Biochemist: The target is an Rrf2 family transcriptional regulator from Candidatus Magasanikbacteria bacterium: MLQINKQVDYALQLMLALSDLEKGEYLSLGTFAKTHHISFLFLQKIATKLRKSALISAKKGVNGGYYLVDLPKAISFKHILEAIEGSYTPVSCISRESSCALATMCKTQSIFSIIQKDIIFSMEKYTLAYMRRLRTK

The starting minibinder is: GQLSLEEALQRLFEELPESIRREFEREPGEPEPNTPVGKLDRLTERMIDSDDEDDIASARAEFQAYGDYLAEQAAQ

Predicted starting complex, target first:
Amino acid sequence: MLQINKQVDYALQLMLALSDLEKGEYLSLGTFAKTHHISFLFLQKIATKLRKSALISAKKGVNGGYYLVDLPKAISFKHILEAIEGSYTPVSCISRESSCALATMCKTQSIFSIIQKDIIFSMEKYTLAYMRRLRTK
Amino acid sequence: GQLSLEEALQRLFEELPESIRREFEREPGEPEPNTPVGKLDRLTERMIDSDDEDDIASARAEFQAYGDYLAEQAAQ
């Protein structure tokens, strides 16, 4: 069974809520946390990761909050996943600390690289705009 | 049973003085490092992101102790 990391799940929920904002609107993280029953401290850390990856930004002040840096059509699930989990790096079987054989590296790694590329490519087609339309109303 | 990390974080947050919780909620973006909120944010980061269970336990204890100190200050 595929298990989605809680941070990725909450990050997606936050990003979808941000995509629903109109021009000049900002999202209060405190209100979002209360409404969705998410720990504020946990959500604050997720927002920090998204901000450090330049997916969201913050405006300070009474009427401030969070907003998307780019249009929803320019942001994909791959971007969100990488912001939370870091860039996906293939397992290095050629690590000097590994007993991985060179013959294994040449053939098995190529197959895994192809599979990994297809998975990553699939993630790229799920833009925030597309995922927003997939939600029922 | 043992609380999940998220449940533990929620309880720690709720035990903070209201003034500190409001400051967290009003200050979007990265907190200033040498403020109460900034120190708590760093401890939260250690609890969420550390690979070392001893470091996680230490960060949780430090959060609790600092939160208790802040609550004591607010009561004066």

All structures and binding effects here are computed predictions, not experimental findings.

Binder Phe24, in helix 2, rests against target Phe40 and Leu41. Is Phe24Met bad news for binding?

Structural biologist: No, predicted binding rises, and this mutant becomes the template, the design we build on. Met24 touches the same two residues, so perhaps its flexible side chain fits that hydrophobic patch more comfortably than a rigid ring.

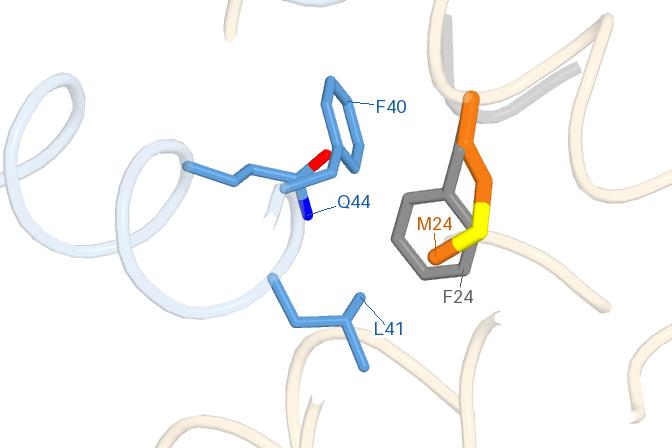
Phe24Met beside target Phe40, Leu41 and Gln44, with the old side chain gray, the new one orange and target residues blue. Throughout, dashed lines are the polar contacts of just the one model drawn; a bond that most other predictions lack is treated as absent in the text.

Biochemist: Binder Glu25, in helix 2, touches target Gly30 and Phe40, while loop residue Pro28 lies against target Ala58, Lys60, Gly65 and Tyr66. With Glu25Ser/Pro28Tyr, does the binder hold on any differently?

Structural biologist: Yes, its predicted hold weakens, so the template stays. Ser25 only grazes target Phe40 and Gln44, and Tyr28 keeps just Ala58 and Lys60. Binder Met24 gains a backbone hydrogen bond to target Gln44 but leaves Phe40, and binder Gly29 loses its backbone bond to target Tyr66. The thinner packing may be responsible.

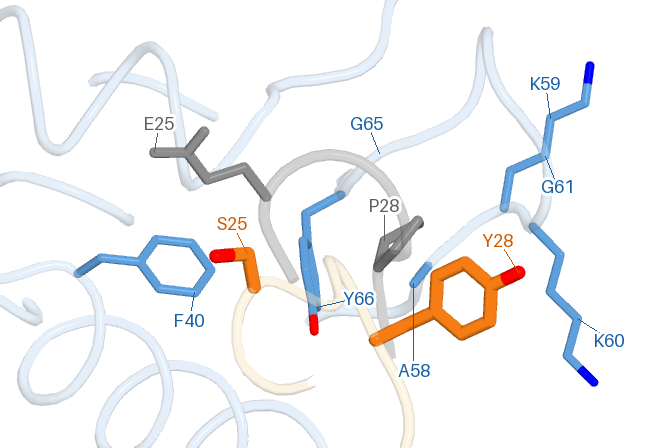
Glu25Ser/Pro28Tyr near target Phe40, Ala58, Lys60 and Tyr66.

Biochemist: Binder Phe13, in helix 1, sits on target Phe40 and Leu41. Does Phe13Tyr favour binding or disfavour it?

Structural biologist: Neither, the predictions suggest, and the template is unchanged. Tyr13 keeps both contacts, presumably because the ring does the work. Binder Glu6 and Gln10 lose their packing against target Phe42 and Ser39, respectively, at no evident cost.

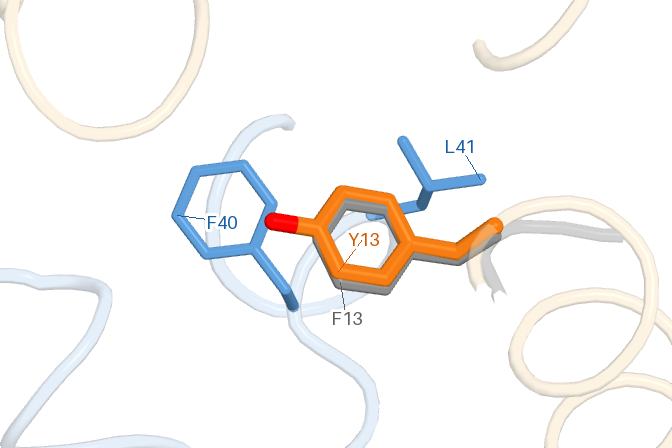
Phe13Tyr with target Phe40 and Leu41.

Biochemist: The backbone of binder loop residue Gly29 hydrogen-bonds to target Tyr66, and Asp49, in helix 3, forms a salt bridge with target Lys49. What happens if we go with Gly29Ala/Asp49Glu?

Structural biologist: Predicted binding gets far weaker, and we drop the pair. No reliable bound arrangement emerges, so there are no contacts to explain it. The loop may need glycine's backbone freedom, or the longer glutamate may misplace its charge.

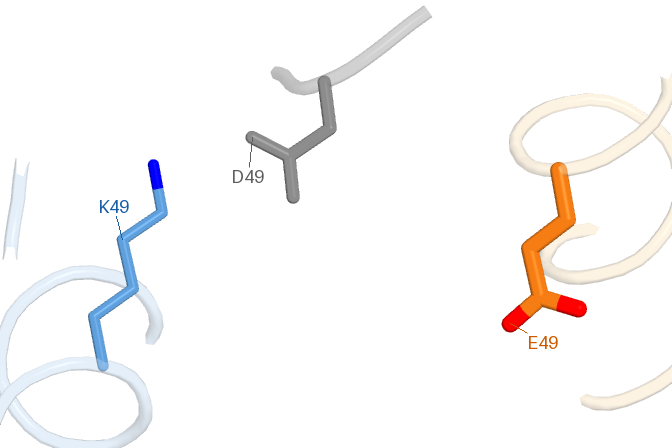
Asp49Glu overlaid on the template's pose, beside target Lys49.

Biochemist: Binder Phe13 contacts target Phe40 and Leu41, whereas Glu27, in helix 2, has no stable target partner. Tell me what Phe13Tyr/Glu27Ser does to affinity.

Structural biologist: It leaves predicted affinity about the same, so we keep the template. Tyr13 covers the same patch, Ser27 also lacks a steady partner, and binder Glu6 slips off target Phe42. Both mutations seem tolerated.

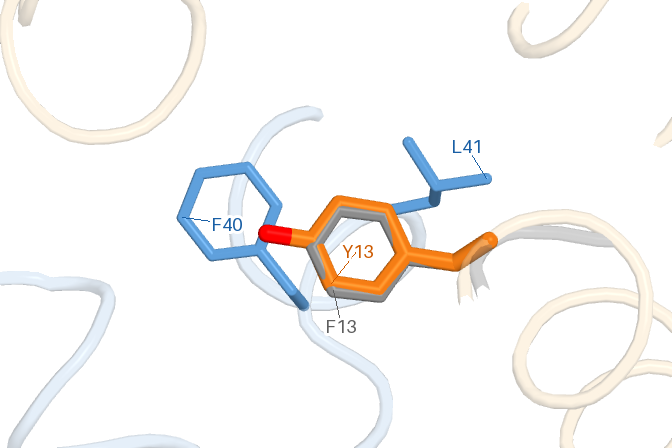
Phe13Tyr, from Phe13Tyr/Glu27Ser, with target Phe40 and Leu41.

Biochemist: Binder Glu6, in helix 1, forms a salt bridge with target Lys6, hydrogen-bonds to Tyr10 and the Ser39 backbone, and touches Phe42. Binder Glu25 meets target Gly30 and Phe40. How's binding affected by Glu6Asp/Glu25Asp?

Structural biologist: Negatively, in the prediction, so neither is kept. Asp6 still bonds to target Tyr10 and Ser39 but loses Lys6 and Phe42. Asp25 touches target Phe40 and bonds to the Gly30 backbone. Binder Gln10 gains a bond to the target's Phe40 backbone, and binder Arg26 meets target Val62. Those gains apparently cannot make up for the acids' shorter reach.

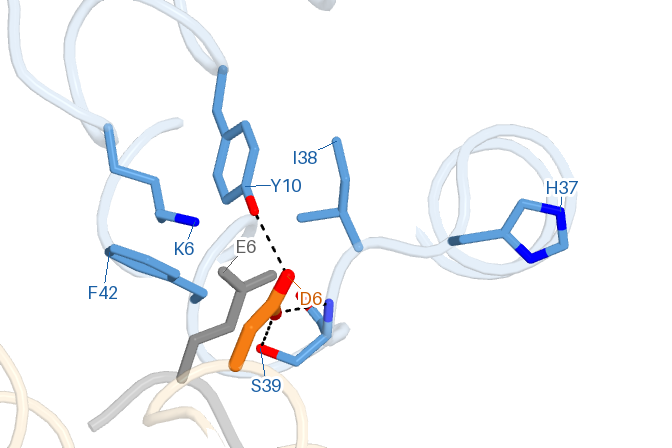
Glu6Asp among target Lys6, Tyr10, Ser39 and Phe42.

Biochemist: Again, binder Glu25 leans on target Gly30 and Phe40, and binder Glu27 has no lasting contact. Is Glu25Gly/Glu27Lys bad news?

Structural biologist: Yes, predicted binding suffers badly, and the template stands. The binder cannot be placed with confidence, so I can only speculate: glycine may loosen helix 2, and lysine may be unwelcome near a lysine-rich target surface.

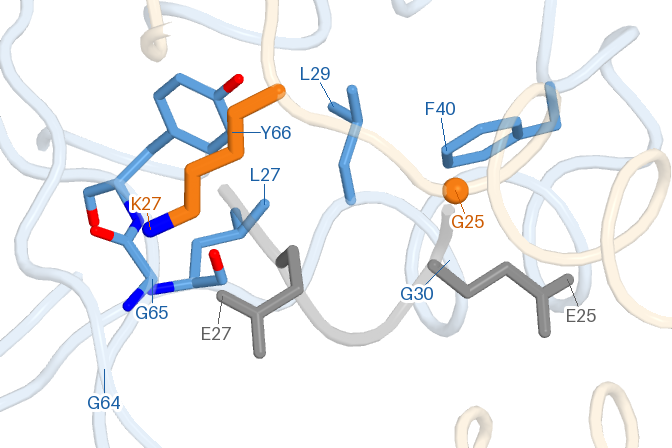
Glu25Gly/Glu27Lys overlaid on the template's pose, near target Gly30, Phe40 and Tyr66.

Biochemist: Suppose we combine Phe13Tyr/Glu25Ser/Glu27Ser/Pro28Tyr. The old binder residues cover target Gly30, Phe40 and Leu41 and, through Pro28, target Ala58, Lys60, Gly65 and Tyr66. Does the binder hold on any differently?

Structural biologist: Yes, it is predicted to hold on better, and this becomes the template. Tyr28 keeps all of proline's partners and adds a backbone hydrogen bond to target Arg51. Tyr13 stays on its patch, while the serines merely brush the target. Binder Glu30 gains packing against Arg51, binder Met24 trades target Phe40 for a backbone bond to Gln44, and binder Gly29 releases target Tyr66.

Separately, one pair is harmful and the other neutral, so context matters. Perhaps Ser27 or Tyr13 lets the loop seat Tyr28 more fully, but no single mutation can take the credit.

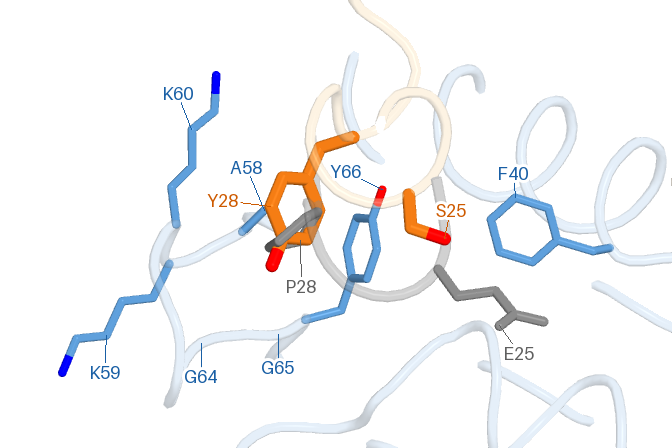
Glu25Ser and Pro28Tyr in the combined mutant, near target Phe40, Ala58, Lys60, Gly65 and Tyr66.

Biochemist: Binder Glu6 now bonds to target Tyr10 and the Ser39 backbone, and binder Tyr28 covers target Ala58, Lys60, Gly65 and Tyr66. Does Glu6Gln/Tyr28Trp favour binding or disfavour it?

Structural biologist: It favours predicted binding, and both mutations enter the template. Gln6 leaves target Tyr10, bonds to the backbones of His37 and Ser39, and nestles against Ile38, Ser39 and Phe42. Trp28 retains tyrosine's contacts. Binder Gly29 gains a backbone bond to target Thr48, and binder Ile48 reaches target Gln7. Glutamine's amide can donate hydrogen bonds, and the larger indole may cover its patch better; either could explain the gain.

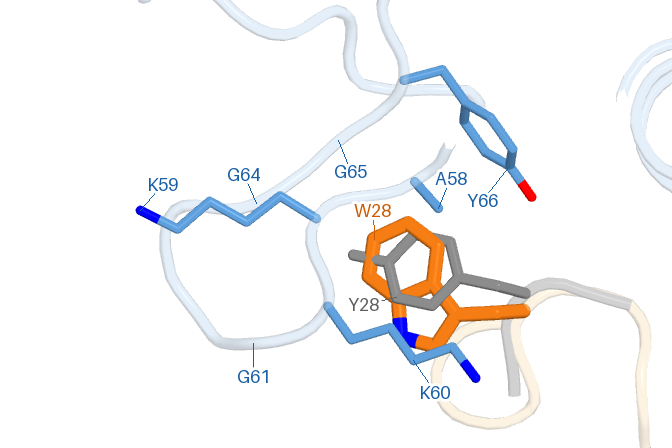
Tyr28Trp against target Ala58, Lys60, Gly65 and Tyr66.

Biochemist: Binder Trp28 occupies that patch, and binder Tyr13 rests on target Phe40 and Leu41. What happens with Tyr13Ile/Trp28Tyr?

Structural biologist: Modelled binding gets much weaker, so the template stays. There is no trustworthy pose to inspect. Since tyrosine serves at position 28 in the previous template, I suspect Ile13, whose branched side chain may be a poor substitute for a ring.

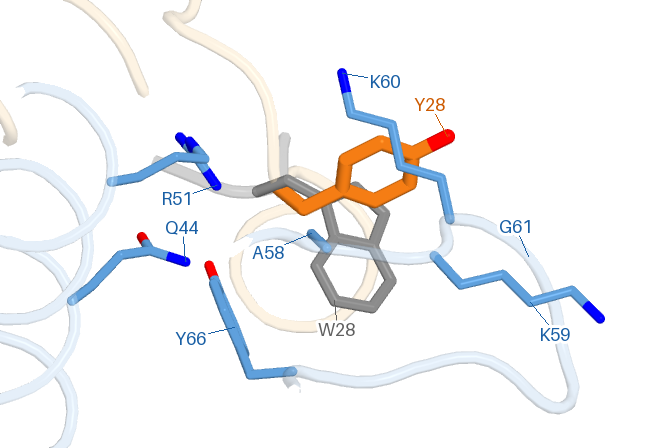
Trp28Tyr overlaid on the template's pose, near target Arg51, Ala58, Lys60 and Tyr66.

Biochemist: Binder loop residue Glu30 forms a salt bridge with target Arg51, and Thr44, in helix 3, touches target Leu41 and Lys45. Tell me what Glu30Val/Thr44Ser does to affinity.

Structural biologist: It lowers predicted affinity sharply, and we discard it. Val30 hardly reaches target Arg51, while Ser44 loses Leu41 and only skims Lys45. Removing a charge pair and a packing methyl group could both contribute.

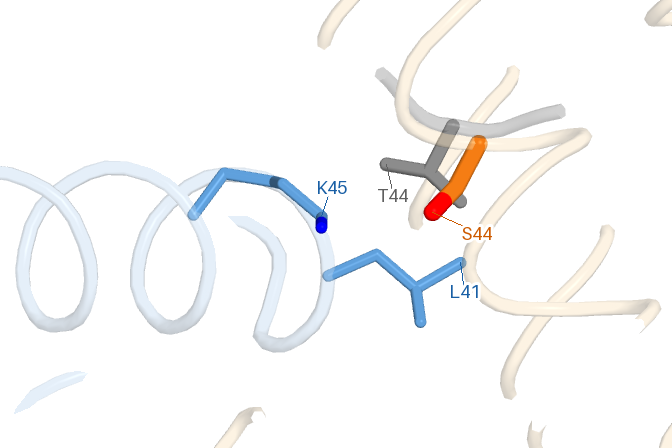
Thr44Ser beside target Leu41 and Lys45.

Biochemist: Binder Gln10, in helix 1, touches target Ser39, and Glu45, in helix 3, lies along target Lys45 in a salt bridge. How's binding affected by Gln10Asp/Glu45Ala?

Structural biologist: Negatively, as modelled, so the template remains. Asp10 still touches target Ser39, but Ala45 scarcely meets Lys45. The missing salt bridge is the likelier cause, though this mutant doesn't isolate it.

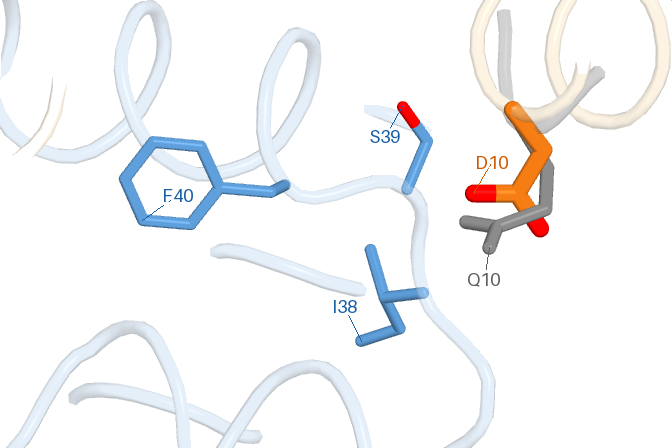
Gln10Asp near target Ile38, Ser39 and Phe40.

Biochemist: Binder Leu9, in helix 1, fits against target Leu41 and Phe42. Is Leu9Phe bad news?

Structural biologist: Yes, predicted binding suffers greatly, and leucine stays. Phe9 keeps both partners and adds target Ser39, but binder Gln6 loses its bond to the target's His37 backbone. The ring may crowd the site and displace its neighbour, so touching more residues need not mean fitting better.

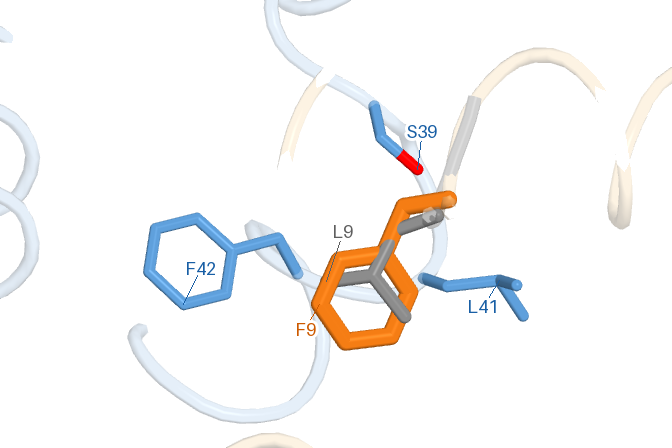
Leu9Phe with target Ser39, Leu41 and Phe42.

Biochemist: Binder Leu9 and Tyr13 together cover target Phe40, Leu41 and Phe42. Binder Gly29 bonds to target Thr48, and Asp41, in helix 3, pairs with target Lys45. With Leu9Val/Tyr13Lys/Gly29His/Asp41Leu, does the hold change?

Structural biologist: Yes, the predicted hold is far weaker, and none is carried forward. No dependable pose points to a culprit. Plausibly, the mutations erode hydrophobic packing, strain the loop and remove a salt bridge all at once.

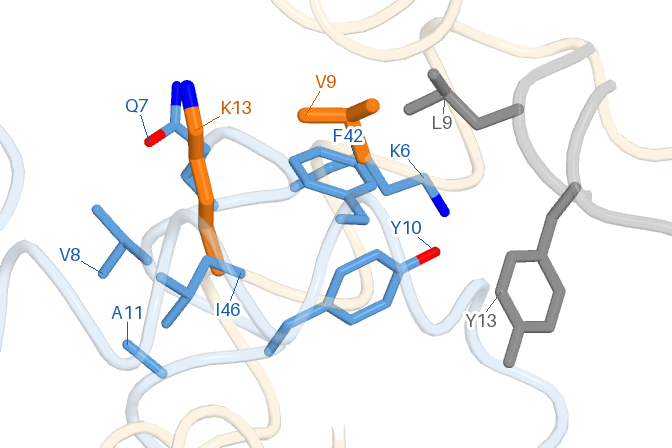
Leu9Val and Tyr13Lys overlaid on the template's pose, with target Gln7, Tyr10, Phe42 and Ile46.

Biochemist: Take binder Asp41 alone, with its salt bridge to target Lys45. Does Asp41Glu favour binding or disfavour it?

Structural biologist: It disfavours predicted binding, so aspartate stays. Glu41 finds no stable partner, binder Thr44 loses target Lys45, and binder Gly29 loses its bond to target Thr48. The charge is unchanged, which suggests that length matters here.

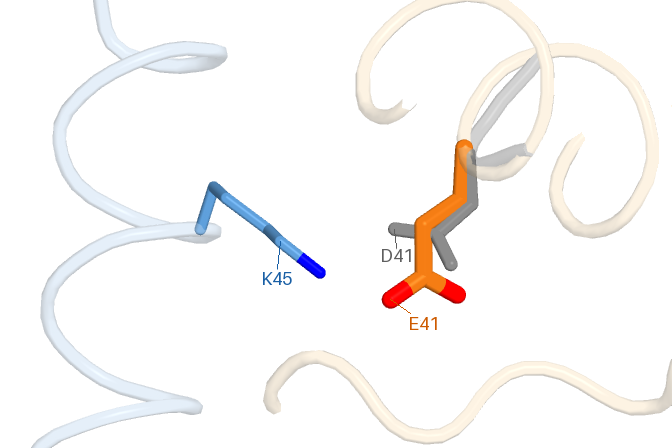
Asp41Glu beside target Lys45.

Biochemist: Binder Gly29 has that backbone bond to target Thr48, and Ile48, in helix 3, contacts target Gln7, Phe42 and Lys45. What happens with Gly29Asn/Ile48Val?

Structural biologist: Predicted binding gets far weaker, and the template stands. Asn29 only brushes target Arg51 and Lys60, Val48 loses target Gln7, and binder Glu30 switches its salt bridge from target Arg51 to Lys52. Every mutant replacing Gly29 fares badly, suggesting that the loop needs glycine, although each carries other mutations too.

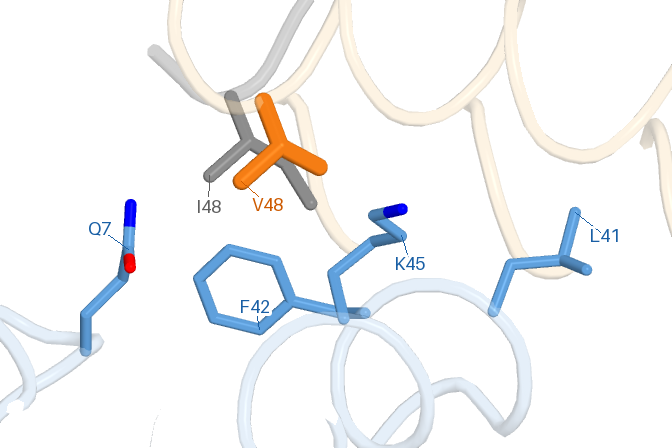
Ile48Val among target Gln7, Leu41, Phe42 and Lys45.

Biochemist: Which design comes out best overall?

Structural biologist: The one carrying Glu6Gln/Phe13Tyr/Phe24Met/Glu25Ser/Glu27Ser/Pro28Trp. It is predicted to bind far better than the start, with a confidently modelled interface. Its sequence is: GQLSLQEALQRLYEELPESIRREMSRSWGEPEPNTPVGKLDRLTERMIDSDDEDDIASARAEFQAYGDYLAEQAAQ

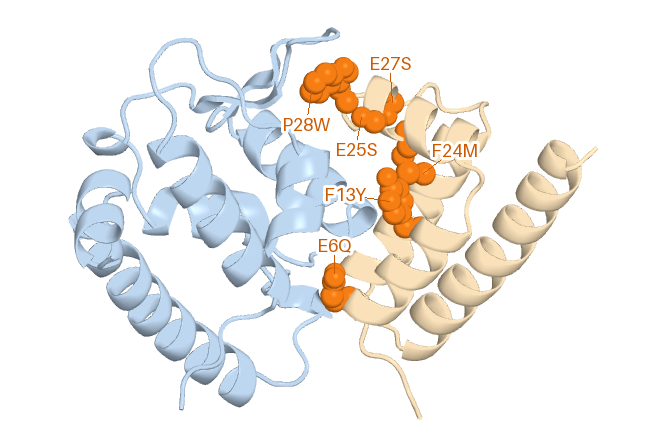
The whole final complex, with the target pale blue, the binder pale orange and side chains that differ from the start as orange spheres.

Biochemist: So what does this target want from a binder?

Structural biologist: The predictions favour a snug hydrophobic cover for target Phe40, Leu41 and Phe42, made from binder Leu9, an aromatic ring at 13, flexible Met24, Thr44, Ile48 and Phe63. Beside it, they favour glutamine at binder position 6, bonding to the target's backbone. In the binder's loop, they favour a large aromatic at 28 against target Ala58, Lys60, Gly65 and Tyr66, in the company of serines at 25 and 27 and glycine at 29. Binder acids meet the target's positive charges: Glu30 with Arg51, Asp41 and Glu45 with Lys45, and Asp49 with Lys49.

They argue directly against phenylalanine at binder position 9 and a longer acid at 41. Less certainly, because those mutations come in groups, they argue against losing the ring at 13, replacing Gly29, trimming Thr44 or Ile48, and removing the paired acids.